Engineer: The target is a polyhydroxyalkanoic acid system protein from Pseudobdellovibrionaceae.

Target sequence: MLAYVSEKGDSQMPKISIDYPTSHGVTDTYSKLKDFFEKTDEIKKYDSKVQCTFNDSAHSCDLKGSQFKGDFKVKEAAGGSQITINIDLPFLLTPLKGTIQDSLQKMLKKHVG

Starting binder: MSEEERRARLLRRVREMVERLMEEVEERAARGEISEEEASRLMRFLMHLRSAGNFDLLVLFLAQ

Structure prediction before any mutation:
Amino acid sequence: MLAYVSEKGDSQMPKISIDYPTSHGVTDTYSKLKDFFEKTDEIKKYDSKVQCTFNDSAHSCDLKGSQFKGDFKVKEAAGGSQITINIDLPFLLTPLKGTIQDSLQKMLKKHVG
Amino acid sequence: MSEEERRARLLRRVREMVERLMEEVEERAARGEISEEEASRLMRFLMHLRSAGNFDLLVLFLAQ
Repeated sequence: MLAYVSEKGDSQMPKISIDYPTSHGVTDTYSKLKDFFEKTDEIKKYDSKVQCTFNDSAHSCDLKGSQFKGDFKVKEAAGGSQITINIDLPFLLTPLKGTIQDSLQKMLKKHVG
Repeated sequence: MSEEERRARLLRRVREMVERLMEEVEERAARGEISEEEASRLMRFLMHLRSAGNFDLLVLFLAQ
């Protein structure tokens, strides 16, 4: 008899995925995002849980917090570039998903355009 | 409404949400729905988030 309780990988794990098109080119867009996150790292040196690991050649960054992780990546797209941000949250933090998503979109609008 | 007032309202709402989450974590741990180890990690994170000014990514977005 096969033990058939397969793992249902379908989760209530909240994931935040943002695709944000911009008219700026890939390098310009990546520089704007890197500048923002580097300033954030500088401020968070006192008690920061967030770490950003930049890969300049891939125009990407890994984001690691104490209870969540994510990444962003910038790719060429028609008219400029596209930013993709992914963040995984623990299930119990689901109520924060909408707030984080809204805040990220506002940051992208304000800092990148 | 000023930008400062809007930011303060957002921070208060997030802090209230974090406080509710802390209660939920403790309740689920008491019911055995999550392990004590997982509950401890979540509580530590939520306590930091509640007290953070502009230390976490979430709080920095609220400071805009």

All structures and binding outcomes here are computed predictions, not measurements.

What does L42M+F45Y+L60I+F61R do to the binder?

Analyst: Predicted affinity falls. Neither the starting binder nor this mutant can be placed reliably on the target, so contacts cannot explain why. The start remains the working design.

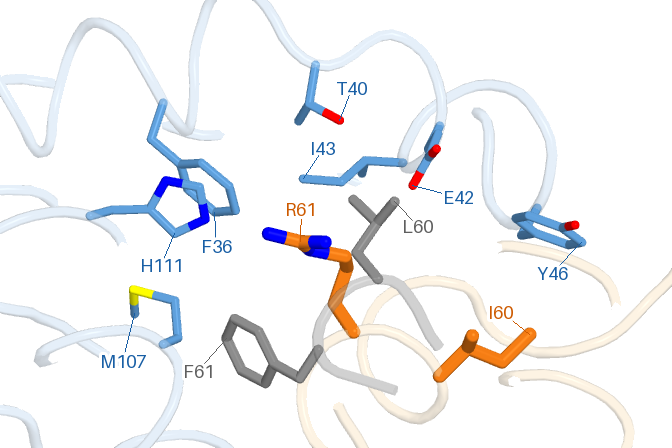
F61R and L60I near target Phe36, Ile43 and Met107, with old side chains gray, new ones orange and target residues blue. Here and below, any dashes link polar atoms that lie close in one sampled model; some don't hold up in repeat predictions, and the text doesn't count them.

Engineer: What about R41N+H48V+L62T?

Analyst: The modelled interface improves, and this becomes the working design. A defined pose emerges, with binder Asn41 grazing target Gln67 and binder Thr62 grazing target Thr40 and Val50. Binder Val48 has no consistent partner. No single mutation can take the credit.

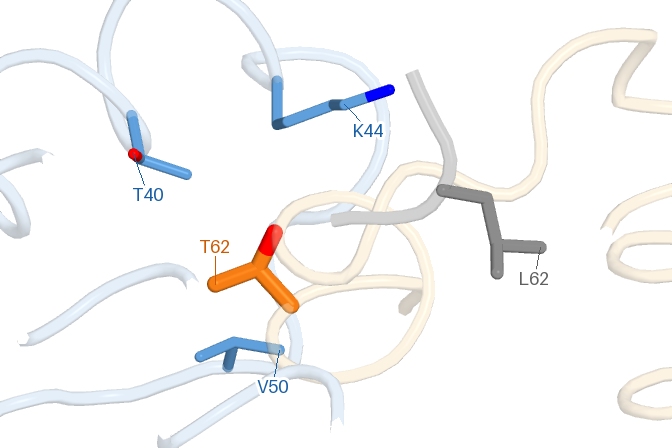
L62T near target Thr40, Lys44 and Val50, with the old binder overlaid on the new pose.

Engineer: And V25A+L57T+Q64Y?

Analyst: That is predicted to destabilize the complex, so it is dropped. The pose becomes uncertain. Binder Leu57 had rested against target Ile100, Ser103 and Leu104, a mostly nonpolar patch that threonine may cover poorly. Binder Gln64 had met target Lys49 and Phe68, while Val25 skimmed target Leu92.

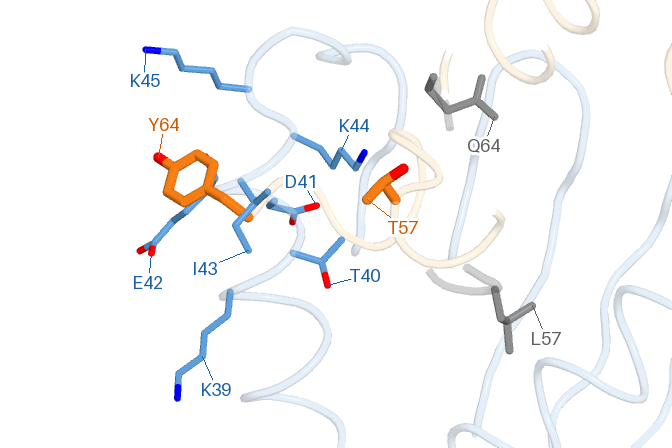
Q64Y and L57T overlaid on the earlier pose, with target Lys39 through Lys45.

Engineer: How does R28Q+L42I+L46F+A63P fare?

Analyst: Predicted affinity falls sharply, with no dependable pose. In the working design, which stays, binder Arg28 and Leu42 meet target Leu92, and binder Leu42 and Leu46 meet target Leu93. Reshaping those leucines may spoil the fit, and proline may disturb the helix end.

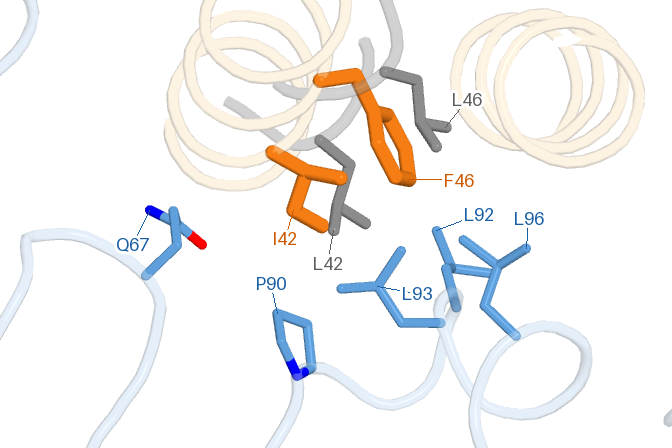
L42I and L46F with target Pro90, Leu92 and Leu93.

Engineer: What happens with L21F+F45W+F61E?

Analyst: The modelled interface deteriorates badly, and the mutant, now without a clear placement, is discarded. Binder Leu21 had touched target Pro95 and Leu96, and binder Phe45 target Gln67 and Leu93, where larger rings may not fit. F61E also puts charge where the binder met nonpolar target Phe37, Leu63 and Ile87.

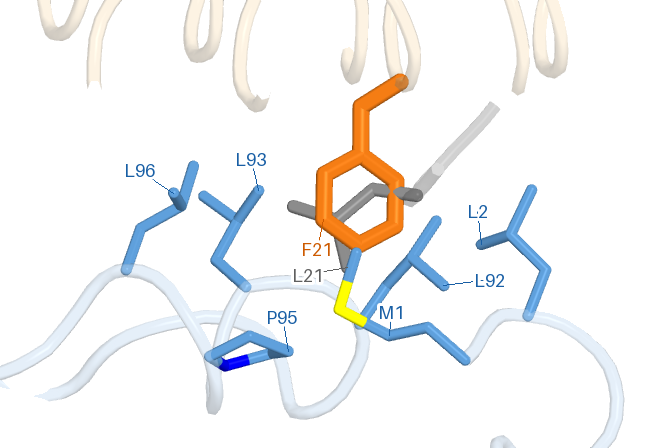
L21F with target Leu92, Leu93, Pro95 and Leu96.

Engineer: And L21T+A52D?

Analyst: Predicted affinity rises, and both carry forward. Binder Thr21 keeps target Leu96 but gives up Pro95. Binder Asp52 hydrogen-bonds to target Tyr46, where alanine had no lasting contact. The pose shifts, bringing binder Val18 onto target Leu96 and binder Phe45 onto target Tyr46 and Ile100. Both the bond and the packing may contribute.

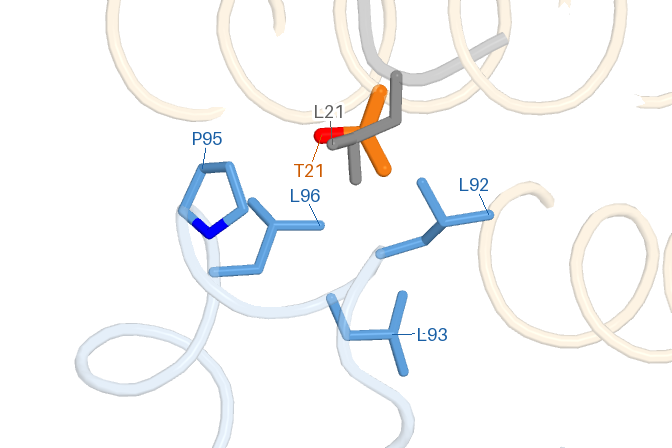
L21T with target Leu92, Leu93, Pro95 and Leu96.

Engineer: What does V25F+V48L do?

Analyst: It is predicted to destabilize the complex greatly, leaving the pose unresolved, and is not kept. Binder Val48 had come to lie against target Lys45 and Tyr46, while Val25 brushed target Leu92. Both replacements are larger, so crowding at either site is plausible.

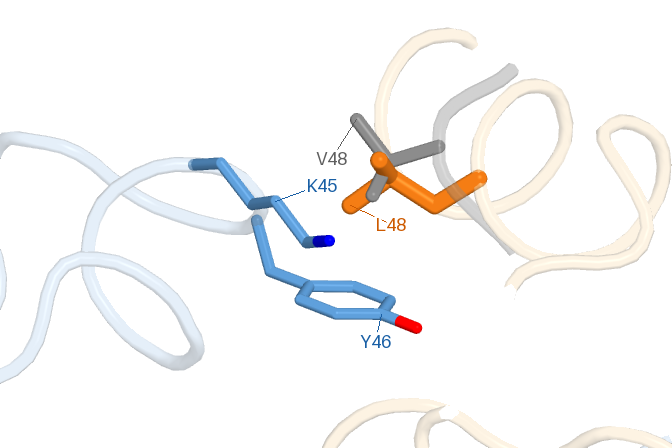
V48L overlaid on the earlier pose beside target Lys45 and Tyr46.

Engineer: How about E37A+L46F+V48M+T62V?

Analyst: Predicted affinity falls steeply, so the working design stands. The mutant has no reliable pose. It enlarges binder Leu46, against target Leu93, and binder Val48, against target Lys45 and Tyr46, again suggesting limited room. The other two positions had little contact, though their effects cannot be excluded.

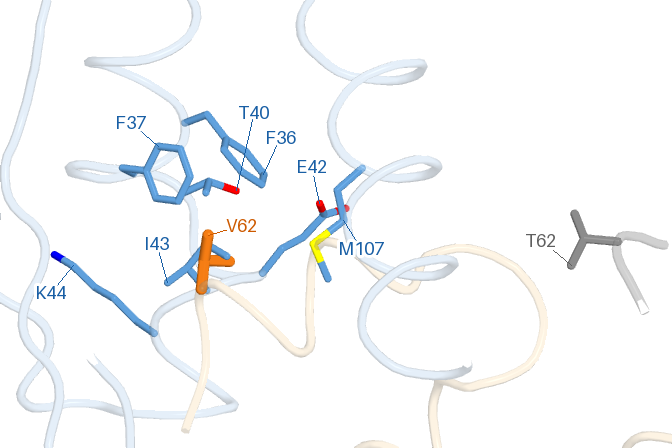
T62V overlaid on the earlier pose near target Phe36, Phe37 and Thr40.

Engineer: And M17S+A29R+R44H+L49M?

Analyst: This set is predicted to stabilize the complex and becomes the working design. Binder His44 hydrogen-bonds to the backbone of target Lys45, a residue arginine only grazed. Binder Met49 keeps leucine's contact with target Tyr46 and adds Leu96 and Thr99, perhaps through its longer, flexible chain. Binder Val25 settles against target Leu92, while Ser17 touches target Leu96 less than methionine did. Binder Arg29 has no regular partner.

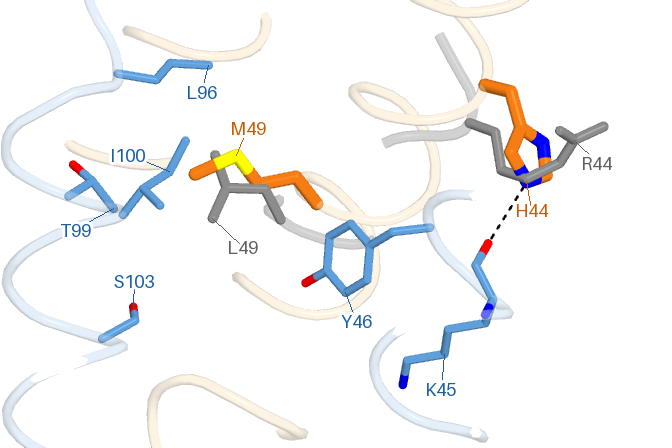
L49M and R44H with target Lys45, Tyr46, Leu96 and Thr99.

Engineer: What comes of E33A+M47R+A63S?

Analyst: Predicted affinity is essentially unchanged, and the mutations are not adopted. None of these positions engages the target consistently, before or after. Binder Leu42 picks up target Gln67 without evident benefit.

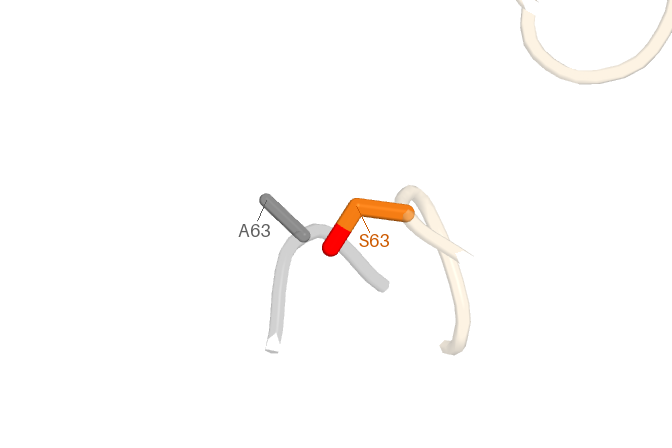
A63S, with the old binder overlaid on the new pose and no target residue close enough to draw.

Engineer: What about L10E+H44F+F45D+T62D?

Analyst: The modelled interface deteriorates severely, losing its defined pose, and the set is rejected. Binder Phe45 had bridged target Tyr46, Leu93 and Ile100, surroundings likely to disfavor a charged aspartate. H44F removes a side chain able to hydrogen-bond, and T62D alters a contact with target Lys106. Their shares of the loss are unknown.

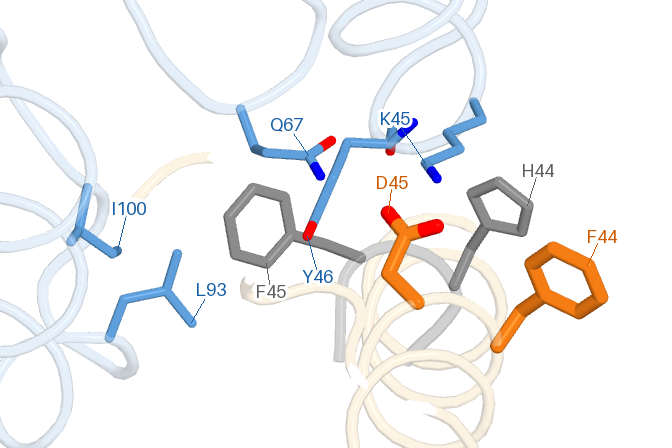
F45D and H44F overlaid on the earlier pose near target Lys45, Tyr46, Leu93 and Ile100.

Engineer: And V14T+R28A?

Analyst: Predicted affinity holds about level, so the working design stays. Binder position 14 grazes target Thr99 either way, and Ala28 retains little of arginine's contact with target Leu92. Added packing against target Gln67 and Lys106 may offset that loss and the approach of binder Asp52 to the similarly charged target Glu42.

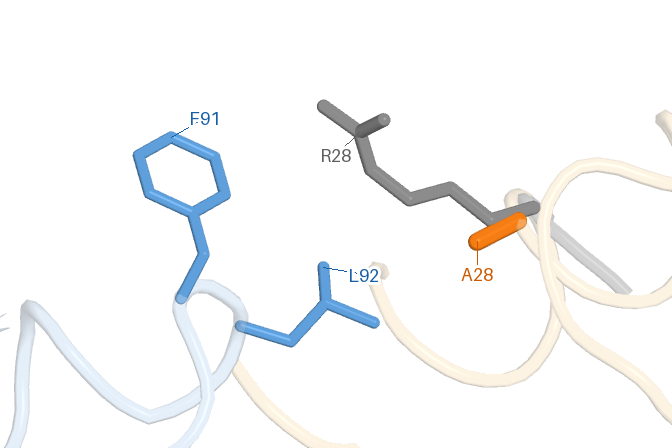
R28A beside target Phe91 and Leu92.

Engineer: How does M49K+F61P+T62S turn out?

Analyst: It is predicted to destabilize the complex and is set aside. The pose shifts, and binder Lys49 keeps target Tyr46 but loses Leu96 and Thr99, possibly because charge suits that patch poorly. Binder positions 61 and 62 both lose target Lys106, and proline may distort the helix.

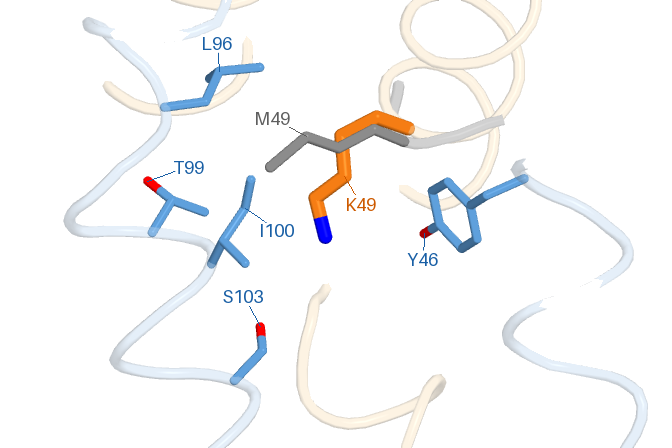
M49K with target Tyr46, Leu96, Thr99 and Ile100.

Engineer: What does V18I+M47R+S51A+G53V give?

Analyst: Predicted affinity rises sharply, and all four join the working design. Binder Ile18 rests on target Leu96 as valine did, while the other three positions still lack persistent contacts. Binder Leu42 gains target Gln67 and Met49 gains target Ile100, although Val25 loses target Leu92. These contacts hardly explain so large a gain. The mutations may help by adjusting how the binder's helices sit together.

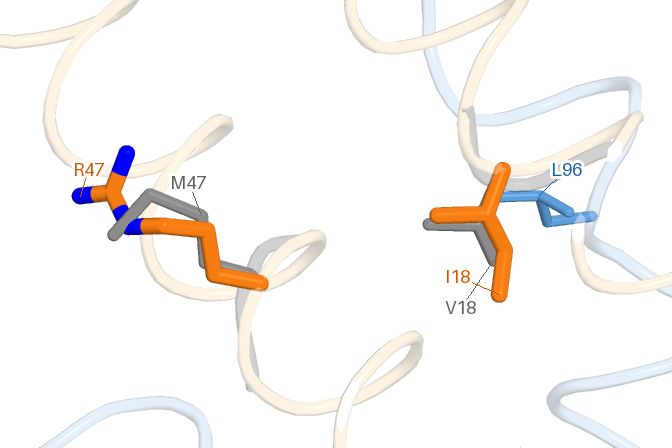
V18I and M47R with target Leu96.

Engineer: And E3P+E23R?

Analyst: The modelled interface is about the same. Neither position in the binder's first helix holds a target contact in either form, and neither mutation is kept.

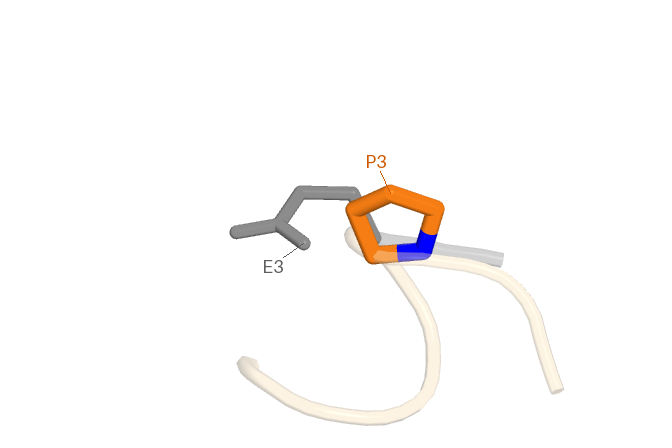
E3P, with no target residue close enough to draw.

Engineer: What about T21A+E38G+L42A+V48I?

Analyst: Predicted affinity falls heavily, and the mutant is dropped, its placement uncertain. Binder Leu42 had spanned target Gln67, Pro90, Leu92 and Leu93, probably beyond alanine's reach. T21A also trims a side chain touching target Leu96, V48I adds bulk beside target Lys45 and Tyr46, and glycine may loosen the helix.

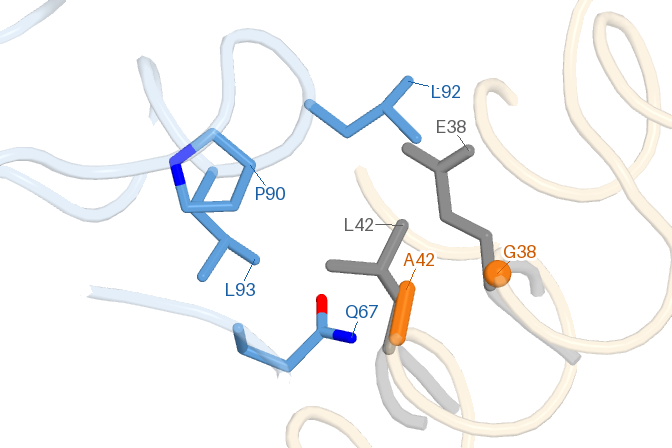
L42A and E38G with target Gln67, Pro90, Leu92 and Leu93.

Engineer: Which design is best overall?

Analyst: The one combining R41N+H48V+L62T, L21T+A52D, M17S+A29R+R44H+L49M and V18I+M47R+S51A+G53V. Its predicted affinity is far above the start's, and its interface is confidently modelled.

Its sequence: MSEEERRARLLRRVRESIERTMEEVEERRARGEISEEEASNLMHFLRVMRADVNFDLLVLFTAQ

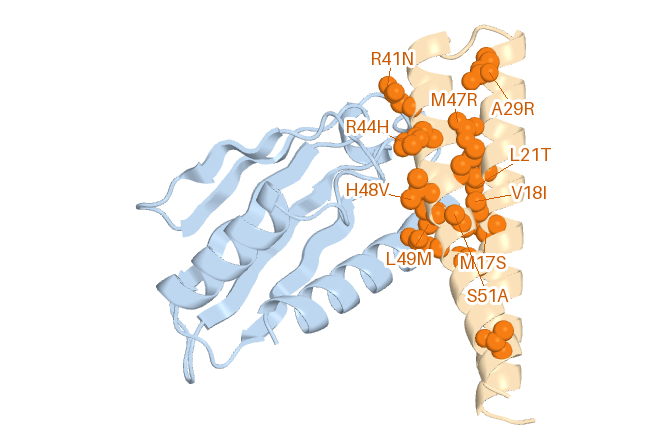
The whole final complex, with the target pale blue, the binder pale orange and side chains that differ from the start as orange spheres.

Engineer: What does this target want from a binder?

Analyst: The predictions favor a nonpolar face on the binder's second helix. Its Leu42, Phe45, Leu46 and Met49 together cover target Tyr46, Pro90, Leu92, Leu93, Leu96 and Ile100, while compact binder Val48 sits against target Lys45 and Tyr46. Binder Ile18 and Thr21 add packing on target Leu96, and binder Arg28 and Ile34 on target Leu92.

Around that face, they favor matched polar groups. Binder Asp52 forms a salt bridge with target Lys45 and a hydrogen bond with target Tyr46. Binder His44 bonds to the backbone of target Lys45, binder Glu37 pairs with target Lys49, and binder Asn41 lies against target Gln67.

They disfavor mutants with charge at binder position 45 or 49, larger side chains than leucine at 46 or valine at 48, or a replacement for Leu42. Every mutation came with others, so each of these preferences remains an inference.